# Reshaping a nanobody against gamma-glutamylcyclotransferase

The starting design is a 114-residue nanobody that sits across strands and neighbouring loops of a Paenibacillaceae gamma-glutamylcyclotransferase, using all three CDRs and some framework. Structures and binding effects alike are computed rather than measured.

Target: MISVFVYGTLLTGEANHGVAEPYLDAAAPGAVRGVLVDNGDYPALLIGKAAESDPEAIVYGEWLTISIEGLLAMDELEQYYGPGDLRNDYERVRITDVDGTRSGWVYIWSETRGCPPIRSGSWRER

Starting nanobody: QVQLVESGGGLVQVGGSLRLSCVVSGSISGGYILGWYRQAPGKRREMVADIFWSGLALYAGSVKGRFTISRDNAKKTSYLQMNNVKPEDTGVYYCRLIDYKIYWGQGTQVTVSS

This is the structural model for those sequences.
């Protein structure tokens, strides 16, 4: 089973959760360090150097435990084709929860693309 | 239906201490995150502290070393111990819970007087 941190439309109760649901073993609340930006219909996460504008920022979301088929379905939704592929919309990288207890995959952008921050760190409270 | 009820707010002198409580009622899943936020008049609501299911606590820089968040999972309760309070700590303090939804309490007023 594979762990993926989600923070936007894949969250329980959000528009695209159904992409993960057939492959989902478990979901649990969690948080990562990063900056969340709003592209209108969906958010994006920035981490590390791309999040230097607010190094204390927290993004709240869920850890999904899914099958490899679920990960591939999410890759399709996020337009991720592999490491460093120029066609990628999102990049998929490793991340650890703020409390250090869980690690897994997350989809990110490397820059804001001019989108405003979601100051709450929560897509549900945008 | 989930409800959060804050208590313990009131008047406190500069340098004094106050303890806030938040009791969660209703059906919620395990693993939830508890937190305290505050809002001063004319200001945005700001994070004060979060406490995760693991017991990890995170604090806003303005309260580090003065405030302590804790939780009692058996009682479904979050506590905020406020020590060495300052005038800028004045505001309405809200309890927040995250599981599959985000829940807010009604708020409790804390007023720091000289």
């Amino acid at each position: 089973m594979i762990s993926v941190f989600v923070y936007g439309t894949l969250l329980t109760g959000e528009a695209n959760h159904g992409v993960a649901e057939p492959y989902l073993d478990a979901a649990a609340p969690g948080a990562v360090r990063g900056v969340l930006v709003d592209n209108g219909d969906y958010p994006a996460l920035l981490i590390g150097k791309a999040a230097e504008s607010d190094p204390e920022a927290i993004v709240y979301g869920e850890w999904l435990t899914i099958s490899i088929e679920g990960l591939l379905a999410m890759d399709e939704l996020e337009q991720y084709y592999g490491p460093g592929d120029l066609r990628n919309d999102y990049e998929r990288v490793r991340i650890t929860d703020v409390d250090g207890t869980r690690s897994g995959w997350v989809y990110i952008w490397s820059e804001t693309r001019g989108c405003p921050p979601i100051r709450s760190g929560s897509w549900r409270e945008r | 239906q989930v409800q959060l009820v804050e208590s313990g707010g009131g008047l406190v002198q500069v340098g004094g201490s106050l303890r806030l409580s938040c009791v969660v009622s209703g059906s919620i899943s395990g693993g939830y995150i508890l937190g305290w936020y505050r809002q001063a008049p004319g200001k945005r609501r700001e994070m004060v502290a979060d406490i995760f299911w693991s017991g990890l606590a995170l604090y806003a820089g303005s309260v580090k070393g003065r405030f302590t968040i804790s939780r009692d999972n058996a009682k479904k309760t979050s506590y905020l111990q406020m020590n060495n309070v300052k005038p800028e700590d004045t505001g309405v303090y809200y309890c927040r819970l995250i599981d599959y939804k985000i829940y807010w309490g009604q708020g409790t007023q804390v007023t720091v007087s000289s």

Numbering is sequential along each chain, not by an antibody scheme. The target's Tyr60 is the hub, surrounded by binder Tyr37, Asp50, Arg96 and Ile98. On one side, CDR2 covers target Val98 and Asp99; on the other, CDR3 and binder Trp104 meet target Arg124 and Glu125. This is our first working design.

## Trial 1

In D50E+S54D+L58F, binder Asp50 starts out hydrogen-bonded to target Tyr60 and Ser54 to target Asp99, while Leu58 rests on target Val98. The variant is predicted to engage the target far less strongly than the working design, and is dropped.

No reliable pose emerges. Putting a carboxylate beside target Asp99 probably causes repulsion, though any of the swaps could contribute.

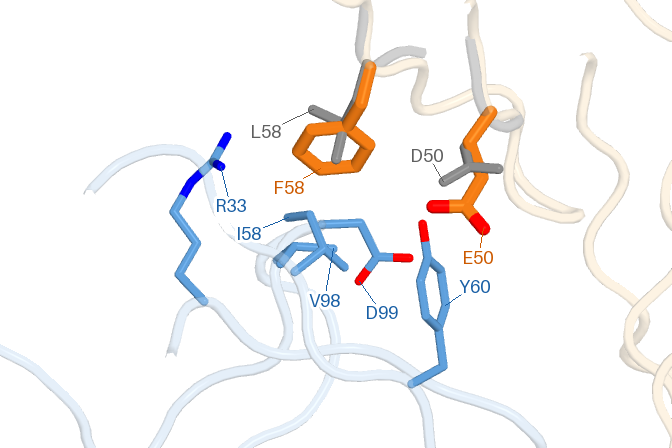
D50E and L58F, overlaid on the earlier pose near target Ile58, Tyr60 and Val98, with old side chains gray, new ones orange and target residues blue. Throughout, dashed lines are the polar contacts of just the one model drawn; the description keeps to bonds found in a majority of the models.

## Trial 2

I102M changes a CDR3 isoleucine lying against target Arg124 and Glu125. Predicted binding deteriorates sharply versus the working design, so Ile102 stays.

This swap alone leaves the nanobody's placement uncertain. Methionine is longer and more flexible, so the site may prefer a compact, branched side chain.

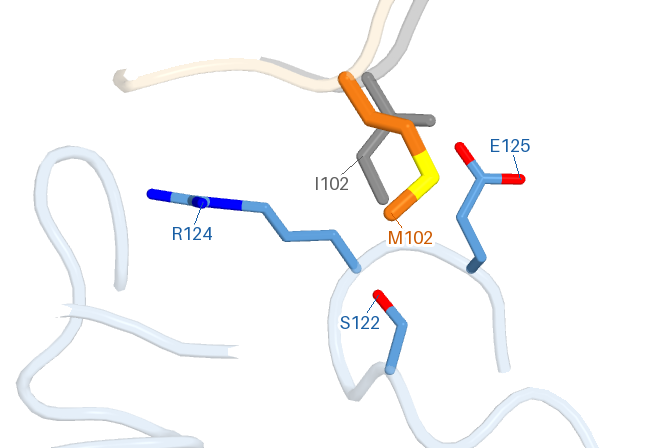
I102M beside target Ser122, Arg124 and Glu125.

## Trial 3

I98F+D99N alters binder Ile98, which leans on target Tyr60, and binder Asp99, which grazes target Pro29, Glu62 and Arg124. The pair badly hurts computed binding and is discarded.

There is no dependable complex to inspect. Phenylalanine may add bulk in a partly polar spot without offering a hydrogen bond, but its effect cannot be separated from the asparagine's.

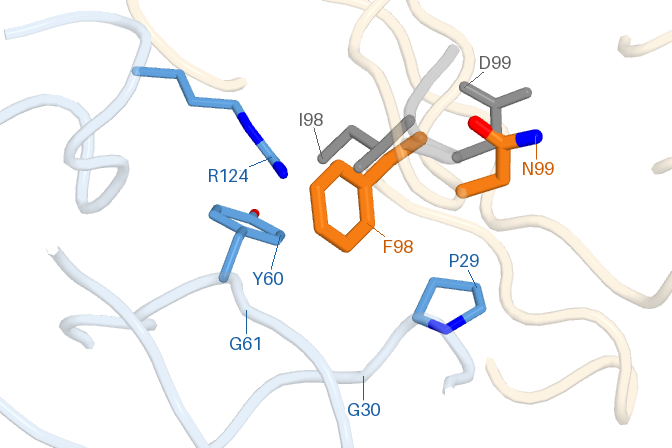
I98F+D99N near target Pro29, Tyr60 and Arg124.

## Trial 4

D99V+Y100E changes the lightly engaged binder Asp99 along with Tyr100, which touches target Thr12 and Ala27 and makes a backbone hydrogen bond to target Arg124. The variant is predicted to be about as effective a binder as the working design, which stays unchanged.

Glu100 loses the ring's contacts but keeps the backbone bond, Val99 remains peripheral, and binder Ile98 gains contact with target Pro29. The ring therefore looks dispensable, unless that gain compensates for it.

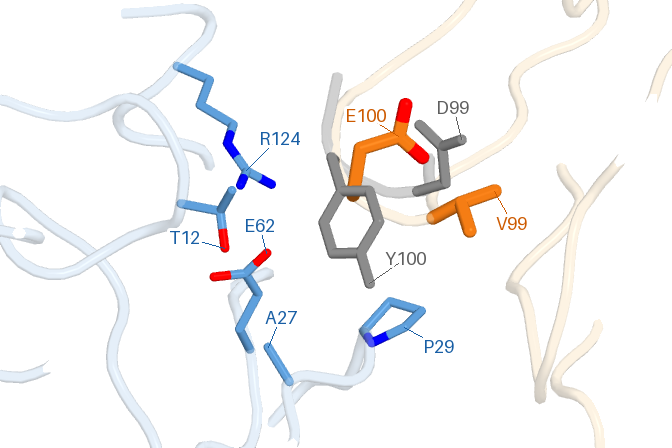
D99V+Y100E near target Thr12, Ala27, Pro29 and Arg124.

## Trial 5

F52Y+Y100K revisits binder Tyr100, bonded to target Arg124, and adds a hydroxyl to Phe52, which covers target Ala31 and Val98. What the pair does, basically, is greatly reduce predicted binding, so neither swap is kept.

The binding mode is unresolved. Lysine could be repelled by target Arg124, and the hydroxyl may suit the nonpolar patch poorly.

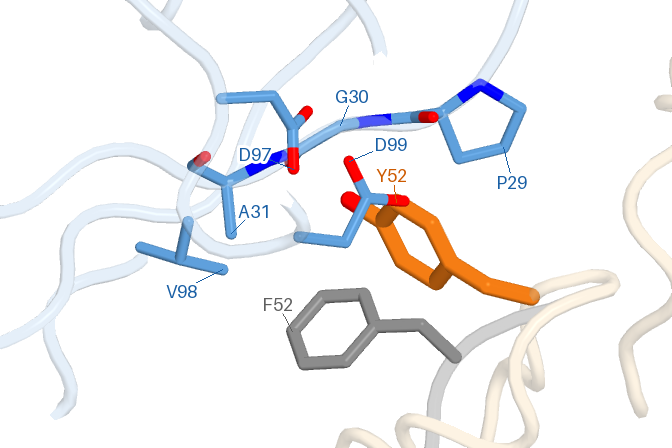
F52Y beside target Ala31, Asp97 and Val98.

## Trial 6

F52Q+I102N puts amides in place of binder Phe52, on target Ala31 and Val98, and binder Ile102, on target Arg124 and Glu125. The modelled variant engages the target far more weakly than the working design and is set aside.

It finds no convincing pose, plausibly because hydrophobic contact is removed from both flanks at once.

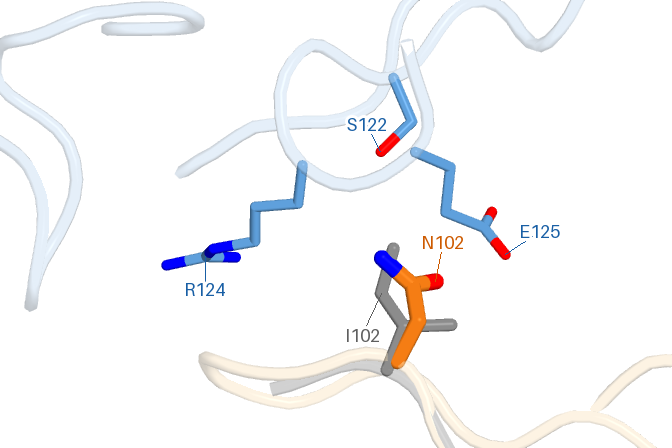
I102N, overlaid on the earlier pose, near target Arg124 and Glu125.

## Trial 7

L56F+I98Y+I102V changes binder Leu56, against target Val98 and Asp99; Ile98, against target Tyr60; and Ile102, against target Arg124 and Glu125. Predicted binding improves greatly, and all three swaps enter the working design.

Phe56 and Val102 keep their predecessors' partners. Tyr98 nestles among target Pro29, Tyr60, Gly61 and Arg124, hydrogen-bonding to Arg124 and to the backbone of Tyr60 and Gly61. Nearby, binder Asp99 gains a backbone bond to target Arg124 and Tyr100 reaches target Glu62, while Arg96 slips off target Tyr60. A ring that both fills space and anchors its polar tip is the likeliest explanation, although the tyrosine is not tested alone.

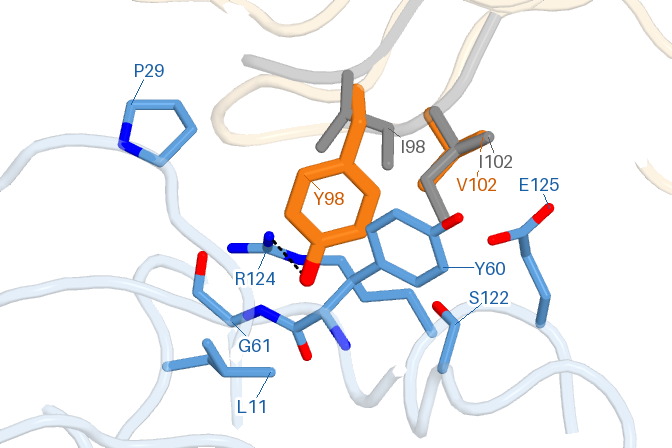
I98Y and I102V among target Pro29, Tyr60, Gly61, Arg124 and Glu125.

## Trial 8

Y32Q+R96D+Y98H replaces binder Tyr32, which brushes target Pro29; Arg96, salt-bridged to target Glu125; and Tyr98, with its network around target Tyr60. Together they severely hurt computed binding and are rejected.

The pose is uncertain. Aspartate would presumably repel target Glu125, and histidine may be too short to reproduce tyrosine's hydrogen bonds.

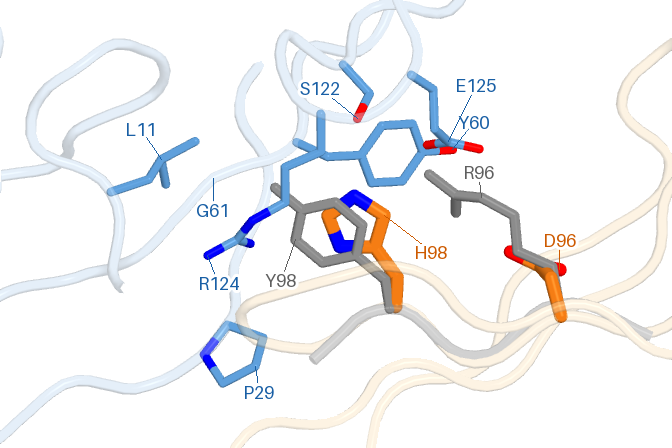
R96D and Y98H, overlaid on the earlier pose, near target Tyr60, Arg124 and Glu125.

## Trial 9

I33S+D50N shrinks binder Ile33, which lies over target Pro29 and Gly30, and neutralizes Asp50, a hydrogen-bond partner of target Tyr60. This variant is predicted to be a much weaker binder, and the working design stands.

No trustworthy contacts can be read. Serine likely gives up nonpolar contact, while asparagine may accept the tyrosine's hydrogen bond less well than a carboxylate.

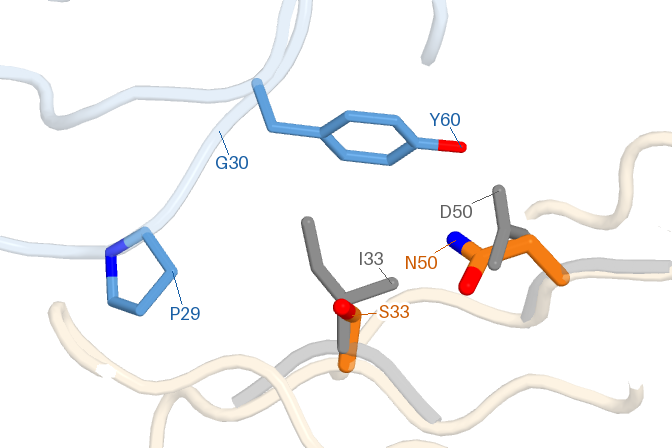
I33S+D50N, overlaid on the earlier pose, near target Pro29, Gly30 and Tyr60.

## Trial 10

S54N+F56Y+Y98L alters binder Ser54 and Phe56, both on the target's Val98–Asp99 loop, and Tyr98, bonded to target Tyr60, Gly61 and Arg124. The net effect is a steep fall in predicted binding, and nothing carries forward.

The nanobody has no settled placement. Leucine's side chain cannot make those bonds, which could explain the loss, but the CDR2 swaps may share the blame.

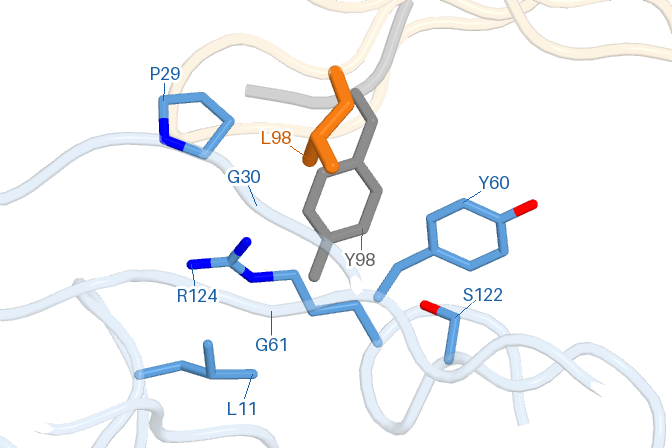
Y98L near target Pro29, Tyr60, Gly61 and Arg124.

## Trial 11

G31D gives a side chain to a CDR1 glycine that only skims target Pro29. The variant is predicted to engage the target more strongly than the working design, and replaces it.

Asp31 forms a salt bridge with target Arg102. The gain belongs to this single swap, and probably comes from recruiting a charge at the rim without sacrificing an existing contact.

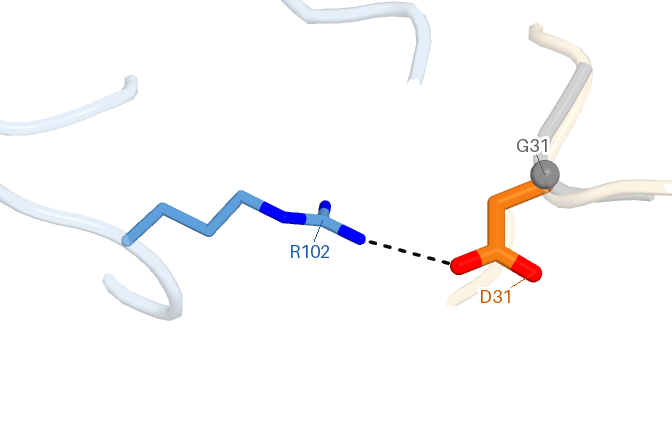
G31D beside target Arg102.

## Trial 12

Y32S+S54R+L58N changes binder Tyr32, in glancing contact with target Pro29; Ser54, bonded to target Asp99; and Leu58, now against target Ile58 and Val98. Computed binding deteriorates drastically versus the working design, which is retained.

No clear pose results. Arginine looks complementary to target Asp99 but may be too large for serine's place, and asparagine probably weakens the hydrophobic contact.

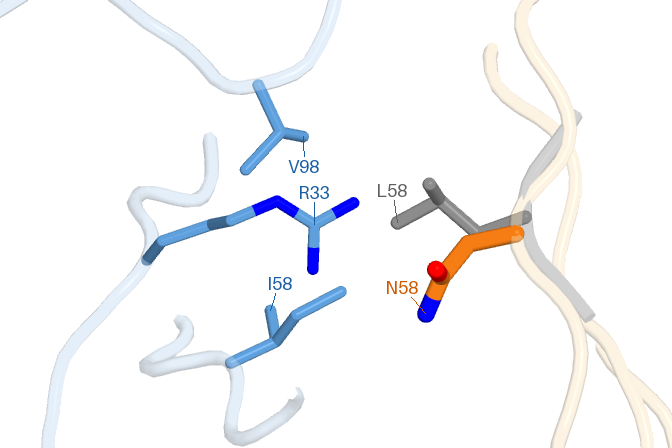
L58N near target Arg33, Ile58 and Val98.

## Trial 13

F52I removes the binder ring that now spans target Ala31, Val98 and Asp99. The swap hurts predicted binding heavily, so Phe52 stays.

Ile52 only grazes target Asp97, Val98 and Asp99. Binder Asp31 also loses its salt bridge to target Arg102, while framework Arg44 settles against target Arg119. Hydrophobicity alone seems insufficient here: the broad, flat ring may help seat the whole nanobody.

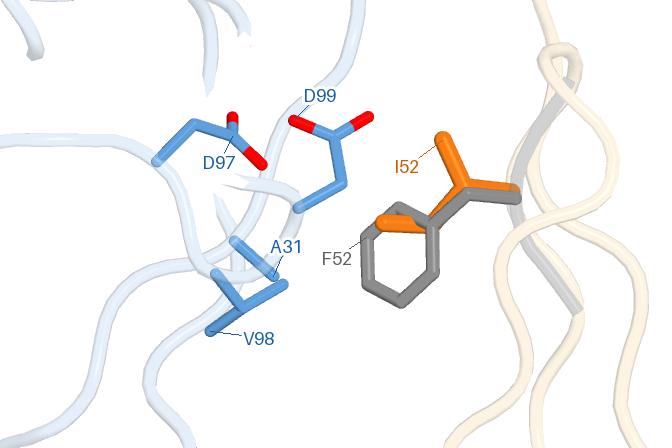
F52I near target Ala31, Asp97, Val98 and Asp99.

## Trial 14

S54I+R96K replaces binder Ser54, bonded to target Asp99, and Arg96, which pairs with target Glu125 and is back against target Tyr60. The variant is expected to be a far weaker binder than the working design and goes no further.

Its placement is unreliable. Isoleucine has no hydroxyl to offer, and lysine, though still positive, may lack the reach and flat head needed to serve both of arginine's partners.

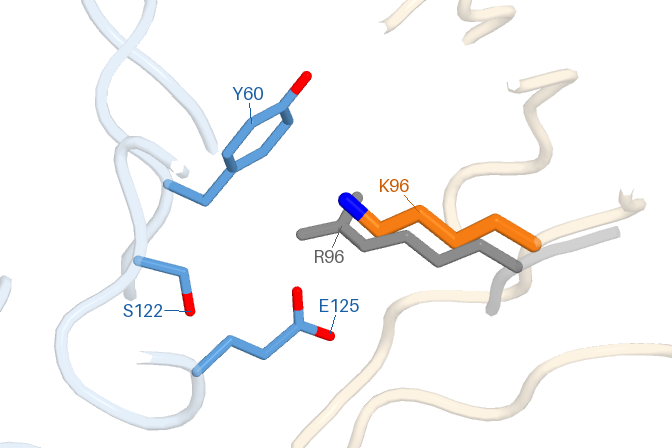
R96K near target Tyr60, Ser122 and Glu125.

## Trial 15

A57G+D99S changes binder Ala57, which has no consistent target contact, and binder Asp99, whose backbone bonds to target Arg124. What these swaps do is boost predicted binding, and both join the working design.

Gly57 likewise lacks a steady partner and Ser99 keeps the same bond, so the local contacts do not explain the gain. Elsewhere, binder Asp31 closes onto target Pro29 and Arg44 onto target Arg119, suggesting a subtle reseating that either swap could cause.

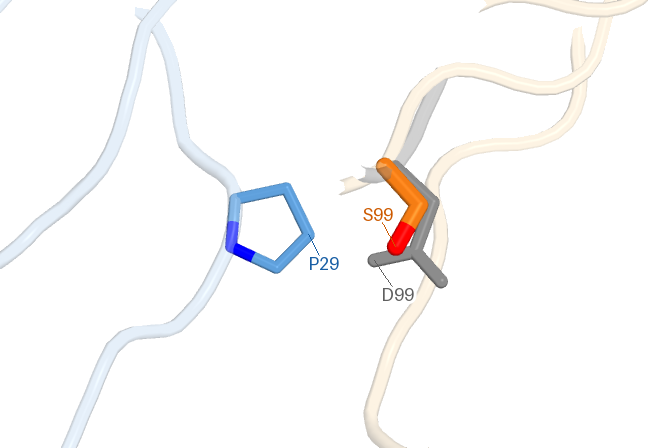
D99S near target Pro29.

## Trial 16

F56W+R96F+Y98S alters binder Phe56, on target Val98 and Asp99; Arg96, on target Tyr60 and Glu125; and Tyr98, bonded to target Tyr60, Gly61 and Arg124. The modelled variant engages the target far less strongly than the working design and is dropped.

No credible pose is found. Losing both the salt bridge and the tyrosine's network seems cause enough, leaving tryptophan's effect unknown.

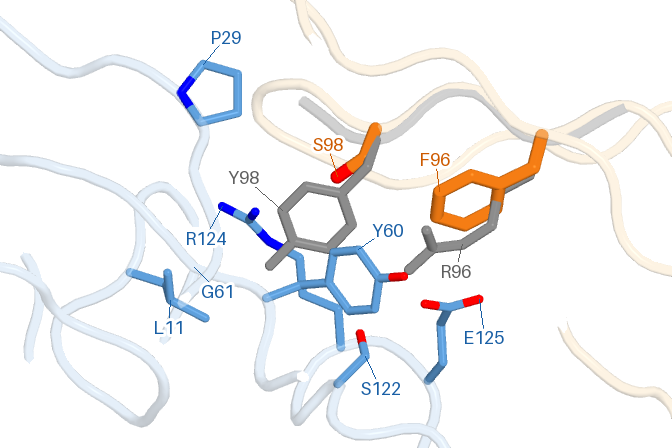
R96F and Y98S, overlaid on the earlier pose, near target Tyr60, Gly61, Arg124 and Glu125.

## The resulting design

The best design carries G31D+L56F+A57G+I98Y+D99S+I102V. It is predicted to bind far better than the start, with a confidently modelled interface.

Final nanobody: QVQLVESGGGLVQVGGSLRLSCVVSGSISGDYILGWYRQAPGKRREMVADIFWSGFGLYAGSVKGRFTISRDNAKKTSYLQMNNVKPEDTGVYYCRLYSYKVYWGQGTQVTVSS

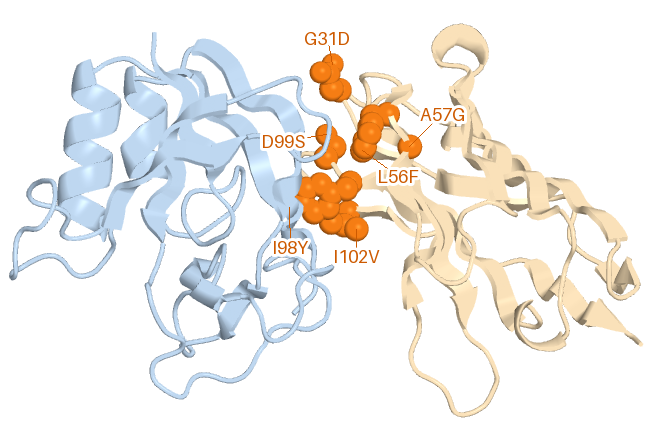
The whole final complex, with the target pale blue, the binder pale orange and side chains that differ from the start as orange spheres.

## What this target wants

The predictions favor enclosing target Tyr60 with binder Tyr37, Asp50, Arg96 and a tyrosine at 98 that can hydrogen-bond to the target's backbone. Alongside, target Glu125 takes a salt bridge from binder Arg96 and a hydrogen bond from Trp104. Target Arg124 bonds to the backbone at binder positions 99 and 100, where the side chains have some latitude, and lies against a compact valine or isoleucine at 102.

Across the interface, the favored binder has phenylalanines at 52 and 56 over the target's Val98–Asp99 loop, a small hydrogen-bonding serine at 54, and aliphatic residues at 33 and 58. An aspartate at binder position 31 picks up target Arg102.

The clearest things to avoid in the binder are methionine at 102 and isoleucine at 52, each very costly to predicted binding on its own. Replacing Ile33, Asp50, Ser54, Leu58, Arg96 or Tyr98 is also disfavored, though that evidence comes only from combined swaps.